The target is a type II toxin-antitoxin system RelE/ParE family toxin from Pseudonocardiales: MYRVVTYPEASDQIDELPPHLLGDYARALDVLAAAPWDGPPHNANNPDAEVRRWLFGPLGVGQVLYLVLEREREVHVLRVVWLELPDD

The starting design is a 79-residue minibinder: SMSPEEAMEASILKVQRLFKEGKLKNAKLVKKIVKRMQRTNDPDEVIEMLKDEDDDELKKTLKDFIKIQFKVQKMMANQ

Predicted structure:
């Protein structure tokens, strides 16, 4: 298992996550902690890059930007972004 | 060049910016687009939903969002 380290910018973003994405985000972190190198989408131009993106939520409208520190067995969460639609 | 993942983030942020600036007031249209994308593998079917949209910037932004979303979903399905 990899230890998850959340950077301050990402922590602020996670605090703003809408409730309907919280479960999907939690599941994404569980996958990253277990297998961070298995993360789609695969970047064909730089497939071995330690900076990676993991999509979550309906249709992948949420995204985790993370760094894999393999030697340390750590995943650093750098940013979290999502499509947030206002109430009608 | 931008990776598909970077392009996806950029498209999300551009749609989000249009909402925050008040230029995209019809969240219902975007919600319908997202819902339709769950039901089809054809991006042109979803882009057709924009045929009556008169705002060229909004139309282009949503077309780009739809296209990159299908490209990323295809990449994820091939994992």
């Amino acid at each position: 298992m990899y230890r998850v380290v959340t950077y301050p910018e990402a922590s602020d973003q996670i605090d703003e996550l809408p409730p309907h994405l919280l479960g999907d985000y939690a599941r994404a972190l569980d996958v990253l902690a277990a297998a961070p190198w298995d993360g789609p989408p695969h970047n064909a131009n730089n497939p071995d890059a330690e900076v990676r993106r993991w999509l979550f939520g309906p249709l992948g409208v949420g995204q985790v930007l993370y760094l894999v520190l393999e030697r340390e067995r750590e995943v650093h969460v750098l940013r979290v972004v999502w499509l947030e639609l206002p109430d009608d | 060049s931008m990776s598909p993942e970077e392009a996806m983030e950029a498209s999300i942020l551009k749609v989000q910016r249009l909402f925050k600036e008040g230029k995209l007031k019809n969240a219902k249209l975007v919600k319908k687009i997202v819902k339709r994308m769950q039901r089809t593998n054809d991006p042109d079917e979803v882009i057709e939903m924009l045929k009556d949209e008169d705002d060229d910037e909004l139309k282009k932004t949503l077309k780009d969002f739809i296209k990159i979303q299908f490209k990323v979903q295809k990449m994820m399905a091939n994992q």

The site spans target strands carrying Arg53, Leu55, Arg79 and Val81, the loops around Pro41 and Leu59, and a tail running from Leu83 to Asp88. Binder helices 1, 2 and 4 face it. All structures and binding effects here are computed, not measured. Each variant alters the working design, the best binder so far, and is compared with it.

## Variant 1

In Gln38Ile + Gln73Ile, the first glutamine rests against target Leu59 and the second only grazes it. The predicted outcome is a loss of binding. No reliable pose emerges, so neither change can be singled out.

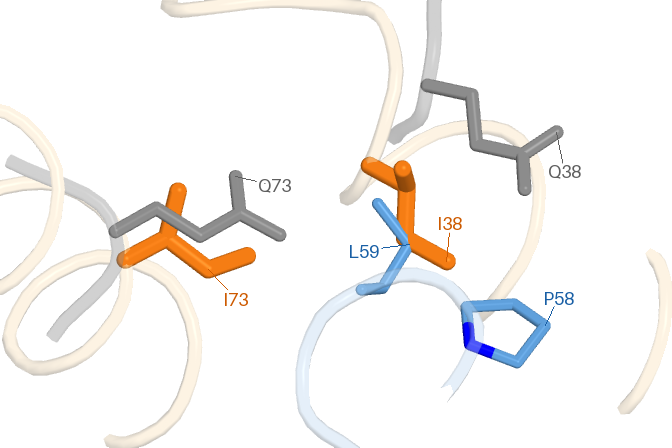
Gln38Ile + Gln73Ile, overlaid on the earlier pose near Pro58 and Leu59, with old side chains gray, new ones orange and target residues blue. These views use one predicted model apiece and draw its polar contacts as dashes; some don't hold up in repeat predictions, and the text doesn't count them.

## Variant 2

Lys31Leu replaces a helix 2 lysine lying against target Leu85. Predicted binding is impaired, and the binder's placement becomes uncertain. A positive charge probably suits the target's acidic tail better than a plain hydrocarbon does.

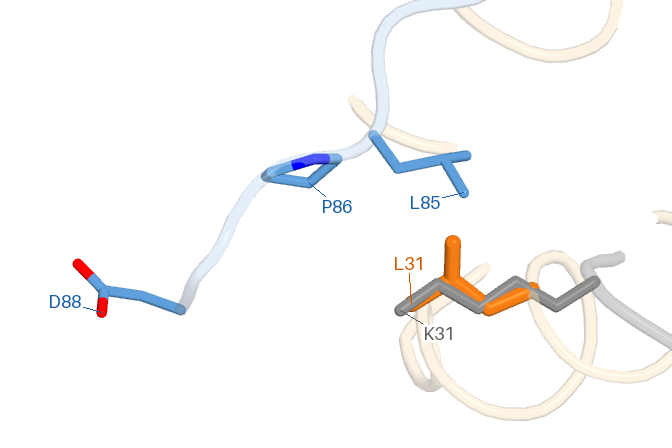
Lys31Leu near target Leu85, Pro86 and Asp88.

## Variant 3

Next comes Glu6Thr + Glu9Tyr + Lys31Leu. Glu6 skims target Arg53, Glu9 forms salt bridges with Arg53 and Arg79 and touches Val81, and Lys31 meets Leu85. The combination is predicted to reduce affinity, and yields no dependable pose. Losing the salt bridges may hurt, but Lys31Leu is unfavorable by itself.

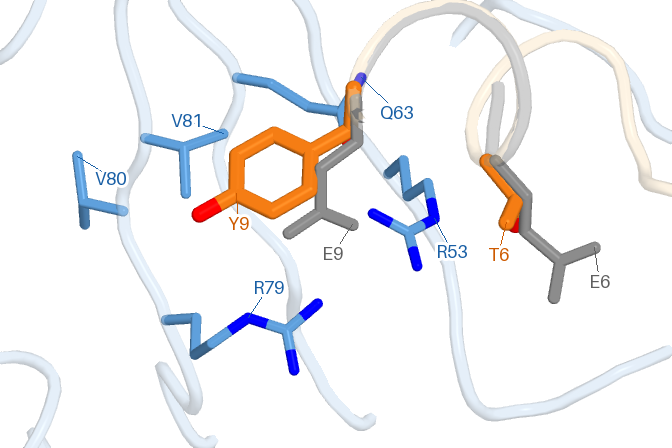
Glu6Thr + Glu9Tyr, overlaid on the earlier pose near target Arg53 and Arg79.

## Variant 4

Glu6Ser + Glu9Ser + Met37Ile alters the same glutamates and a methionine touching target Leu59. The binder's predicted grip loosens, and its position is unresolved. Serine cannot balance the target's arginines, a plausible but unisolated cause.

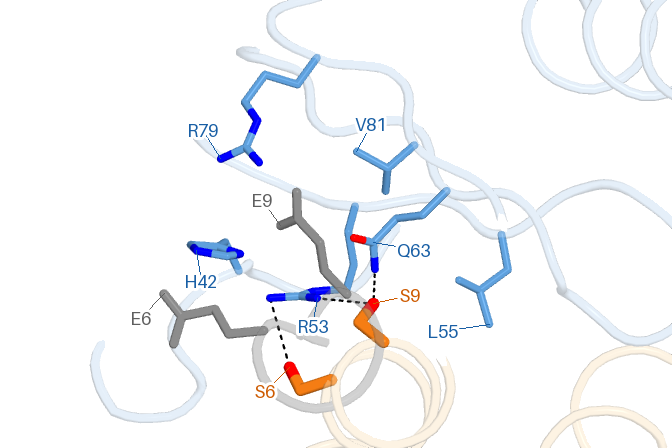
Glu6Ser + Glu9Ser near target Arg53, Arg79 and Val81.

## Variant 5

In Phe65Ser + Gln79Pro, the phenylalanine contacts target Leu83, while the terminal glutamine brushes Pro40 and Pro41. The modelled complex binds less tightly than the working design, without a trustworthy pose. Removing the ring may cost hydrophobic contact or destabilize the binder's fold.

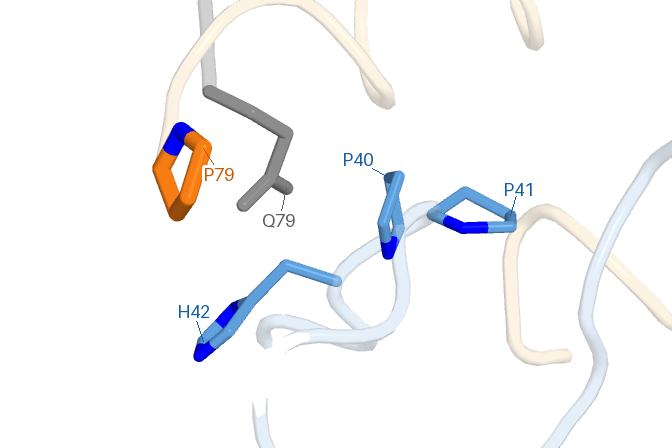
Gln79Pro, overlaid on the earlier pose near target Pro40 and Pro41.

## Variant 6

Gln16Asn shortens a helix 1 side chain that touches target Glu84 and hydrogen-bonds to its backbone. The predicted outcome is a large gain in binding. Asn16 hydrogen-bonds to the backbone of both Trp82 and Glu84, makes a further hydrogen bond to Glu84, and nestles against Leu83. An amide can both donate and accept, and the shorter reach seems to align it with the target's exposed backbone. This becomes the working design.

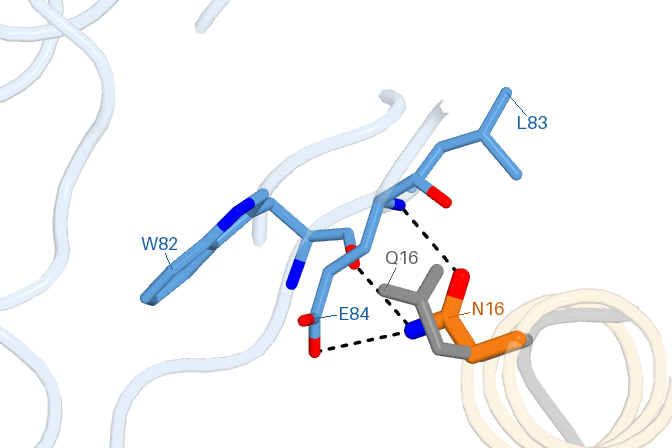
Gln16Asn beside target Trp82, Leu83 and Glu84.

## Variant 7

Met37Phe puts a ring where methionine meets target Leu59. Predicted binding is impaired. Phe37 still touches Leu59, but binder Gln69 loses its hydrogen bond to that residue's backbone. The rigid ring may disturb the local fit.

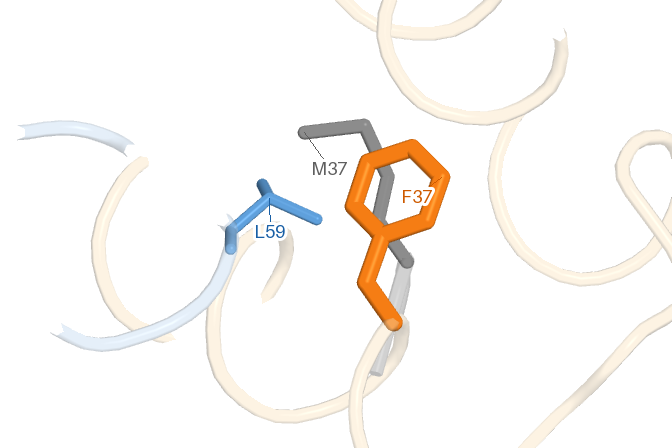
Met37Phe beside target Leu59.

## Variant 8

Glu6Lys + Asn16Lys + Met76Arg replaces residues contacting target Arg53, the Trp82–Glu84 stretch and Leu55, respectively. Together they are predicted to reduce affinity sharply. Lys6 and Arg76 retain their partners, but Lys16 keeps only the bond to Trp82's backbone. Binder Phe19 also leaves Leu85 and Pro86, so weaker anchoring of the target's tail is a likely contributor.

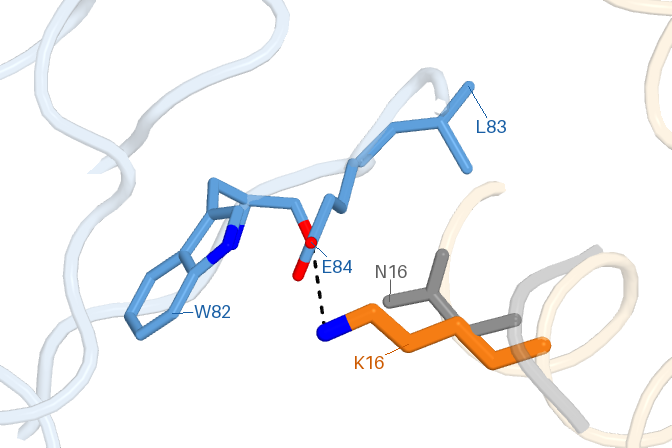
Asn16Lys beside target Trp82, Leu83 and Glu84.

## Variant 9

In Glu9Ser + Phe19Tyr, the glutamate pairs with target Arg53 and Arg79, and the phenylalanine covers Leu85 and Pro86. The predicted grip loosens greatly. Ser9 manages just a hydrogen bond to Arg53, and Tyr19 touches only Pro86. The lost charge pairing is a reasonable suspect, though the added hydroxyl may also matter.

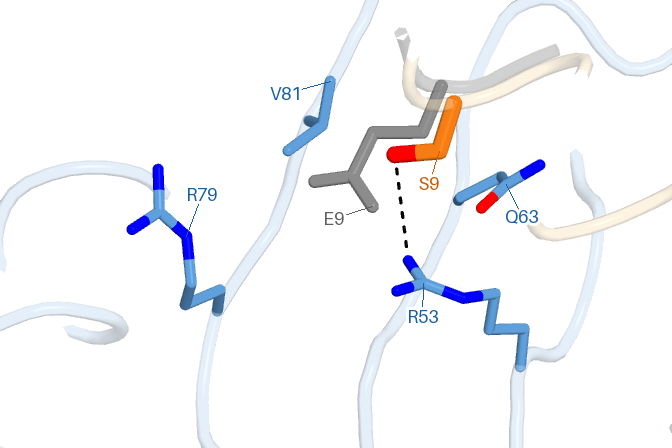
Glu9Ser near target Arg53, Arg79 and Val81.

## Variant 10

In Glu5Phe + Val34Leu, Glu5 lies against target Arg53 and Leu55, its own backbone hydrogen-bonded to Gln63, while Val34 touches Leu59. The modelled complex binds more tightly than the working design. Phe5 preserves those interactions and adds target His42, and Leu34 reaches Leu83 as well as Leu59. Either change could help by burying more nonpolar surface. Both are carried forward.

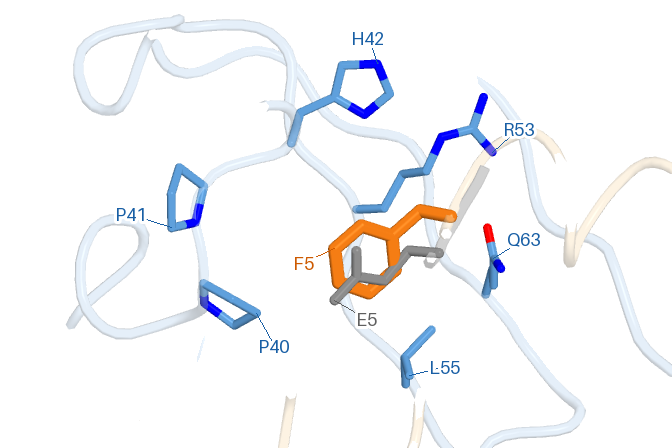
Glu5Phe near target His42, Arg53, Leu55 and Gln63.

## Variant 11

Now consider Phe5Leu + Lys31Arg + Met76Leu. Phe5 contacts target His42, Arg53 and Leu55; Lys31 touches Leu85 and now pairs with Asp88; Met76 meets Pro40 and Leu55. The predicted outcome is a gain in binding. Leu5 gives up His42 and Leu76 only grazes Leu55, while Arg31 keeps lysine's interactions and adds a hydrogen bond to Pro86's backbone. Arginine's extra donors offer an explanation, although its effect is not isolated. All three changes join the working design.

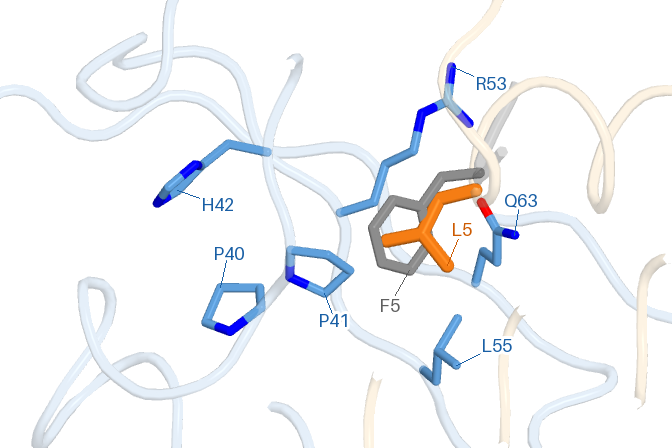
Phe5Leu near target His42, Arg53, Leu55 and Gln63.

## Variant 12

Met8Ile + Asn16Ile replaces a methionine resting on target Gly60 and the asparagine bonded to Trp82 and Glu84. Predicted binding is severely impaired. The binder shifts, both isoleucines make only glancing contact, and Leu5 loses its partners. Isoleucine's side chain cannot hydrogen-bond, which probably contributes at position 16.

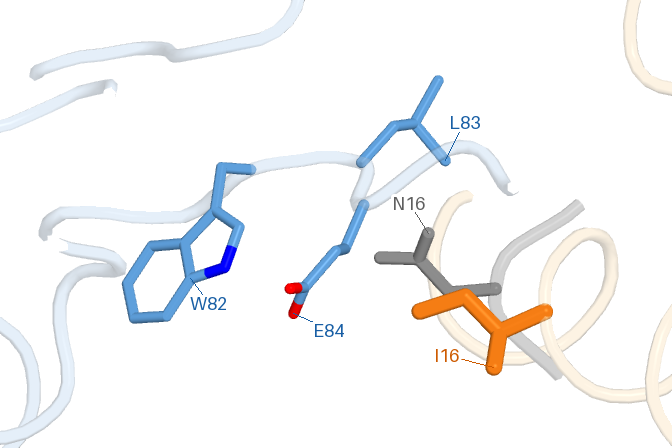
Asn16Ile near target Trp82, Leu83 and Glu84.

## Variant 13

In Phe19Leu + Gln69Leu, the ring covers target Leu85 and Pro86, and the glutamine hydrogen-bonds to Leu59's backbone. The pair is predicted to be roughly neutral for affinity. Leu19 retains Leu85 and Leu69 meets Val61, while binder Gln69 and Gln73 both lose their bonds to Leu59. New hydrophobic contacts may offset the losses. The working design stays as it is.

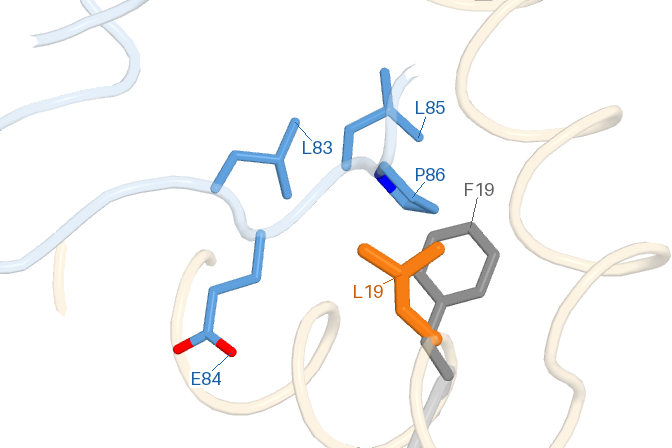
Phe19Leu near target Leu85 and Pro86.

## Variant 14

In Ile12Val + Asn16Leu + Arg31Tyr, Ile12 sits against target Val61, Trp82 and Leu83, while Asn16 and Arg31 make polar contacts along Trp82–Asp88. The predicted grip loosens greatly. The binder docks differently, with Val12 on target Leu83 and Leu85, Leu16 on Leu59, and Tyr31 lacking a stable partner. The polar contacts may be what sets its orientation.

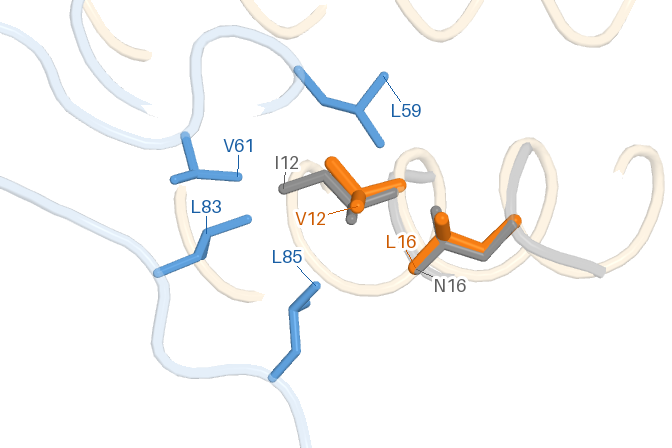
Ile12Val + Asn16Leu near target Leu59, Leu83 and Leu85, with the old binder overlaid on the new pose.

## Variant 15

Asn16Phe + Arg31Gln + Phe65Trp replaces the same polar pair and a ring that now just skims target Val61 and Leu83. The modelled complex binds far less tightly than the working design. In an altered pose, Phe16 meets target Leu59 and Leu85, Trp65 hydrogen-bonds to Leu59's backbone, and Gln31 finds no lasting contact. The larger rings apparently cannot replace the lost polar interactions.

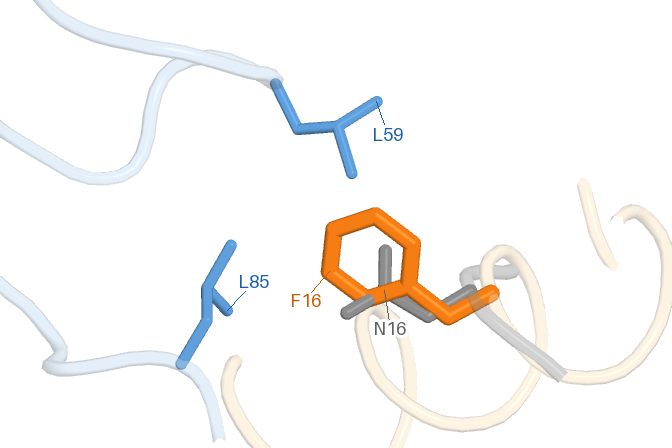
Asn16Phe near target Leu59 and Leu85, with the old binder overlaid on the new pose.

## Variant 16

In Asn16Phe + Arg31Lys + Gln38Val, Asn16 bonds to target Trp82 and Glu84, Arg31 to Pro86 and Asp88, and Gln38 touches Leu59. The predicted outcome is a large loss of binding, with no credible pose. Lysine serves at position 31 in earlier working designs, so suspicion falls more on the other changes.

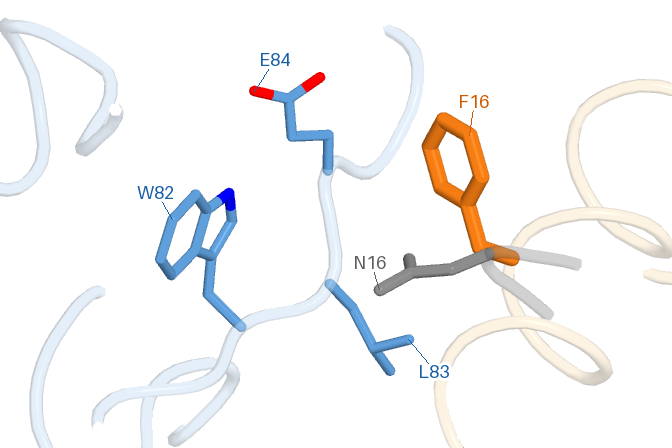
Asn16Phe near target Trp82, Leu83 and Glu84.

## Variant 17

Asn16Phe alone replaces the amide bonded to target Trp82 and Glu84. Predicted binding is severely impaired, and no placement is convincing. This change therefore suffices for a large predicted loss, probably because a bulky ring cannot satisfy the target's backbone.

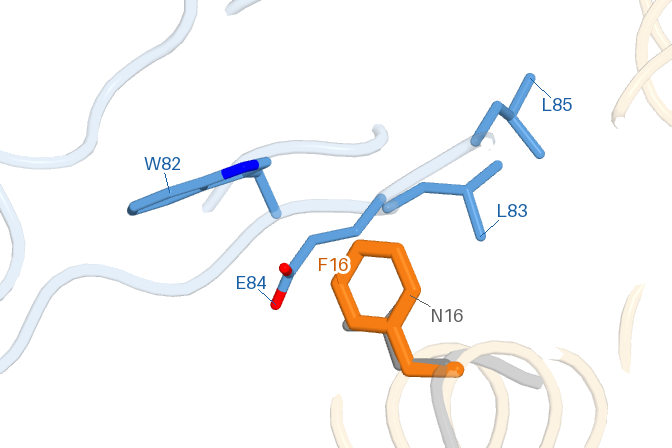
Asn16Phe, overlaid on the earlier pose near target Trp82 through Leu85.

## What the target wants

Variant 11 is the best overall, with a confidently modelled interface and far better predicted binding than the start. It carries Glu5Leu + Gln16Asn + Lys31Arg + Val34Leu + Met76Leu: SMSPLEAMEASILKVNRLFKEGKLKNAKLVRKILKRMQRTNDPDEVIEMLKDEDDDELKKTLKDFIKIQFKVQKMLANQ

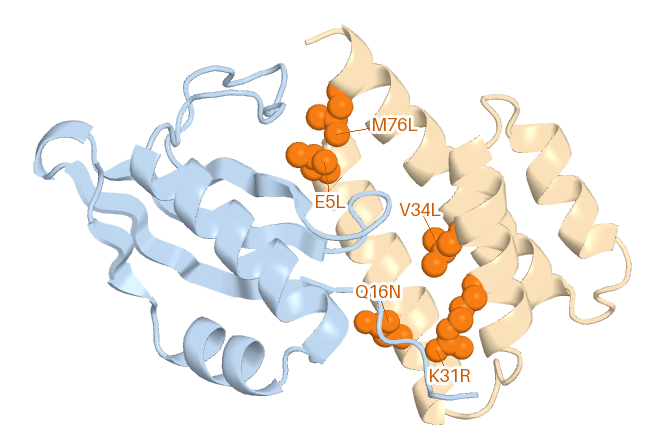
The final complex, with the target pale blue, the binder pale orange and side chains differing from the start as orange spheres.

Most clearly, the predictions favor a short amide at binder position 16, facing the target backbone at Trp82 and Glu84. They also favor a positive residue at 31, arginine in the best design, beside target Pro86 and Asp88. Glu9 appears worth keeping against target Arg53 and Arg79, though it is never changed alone.

Around these polar anchors, the models favor nonpolar side chains: binder Leu5 against target Arg53 and Leu55, Ile12 against Val61, Trp82 and Leu83, Leu34 between Leu59 and Leu83, and Phe19 over Leu85 and Pro86. Positions 19 and 69 tolerate leucine when changed together.

The predictions argue against long or hydrophobic side chains at 16, leucine at 31, phenylalanine at 37 and, less directly, removing the charge at 9.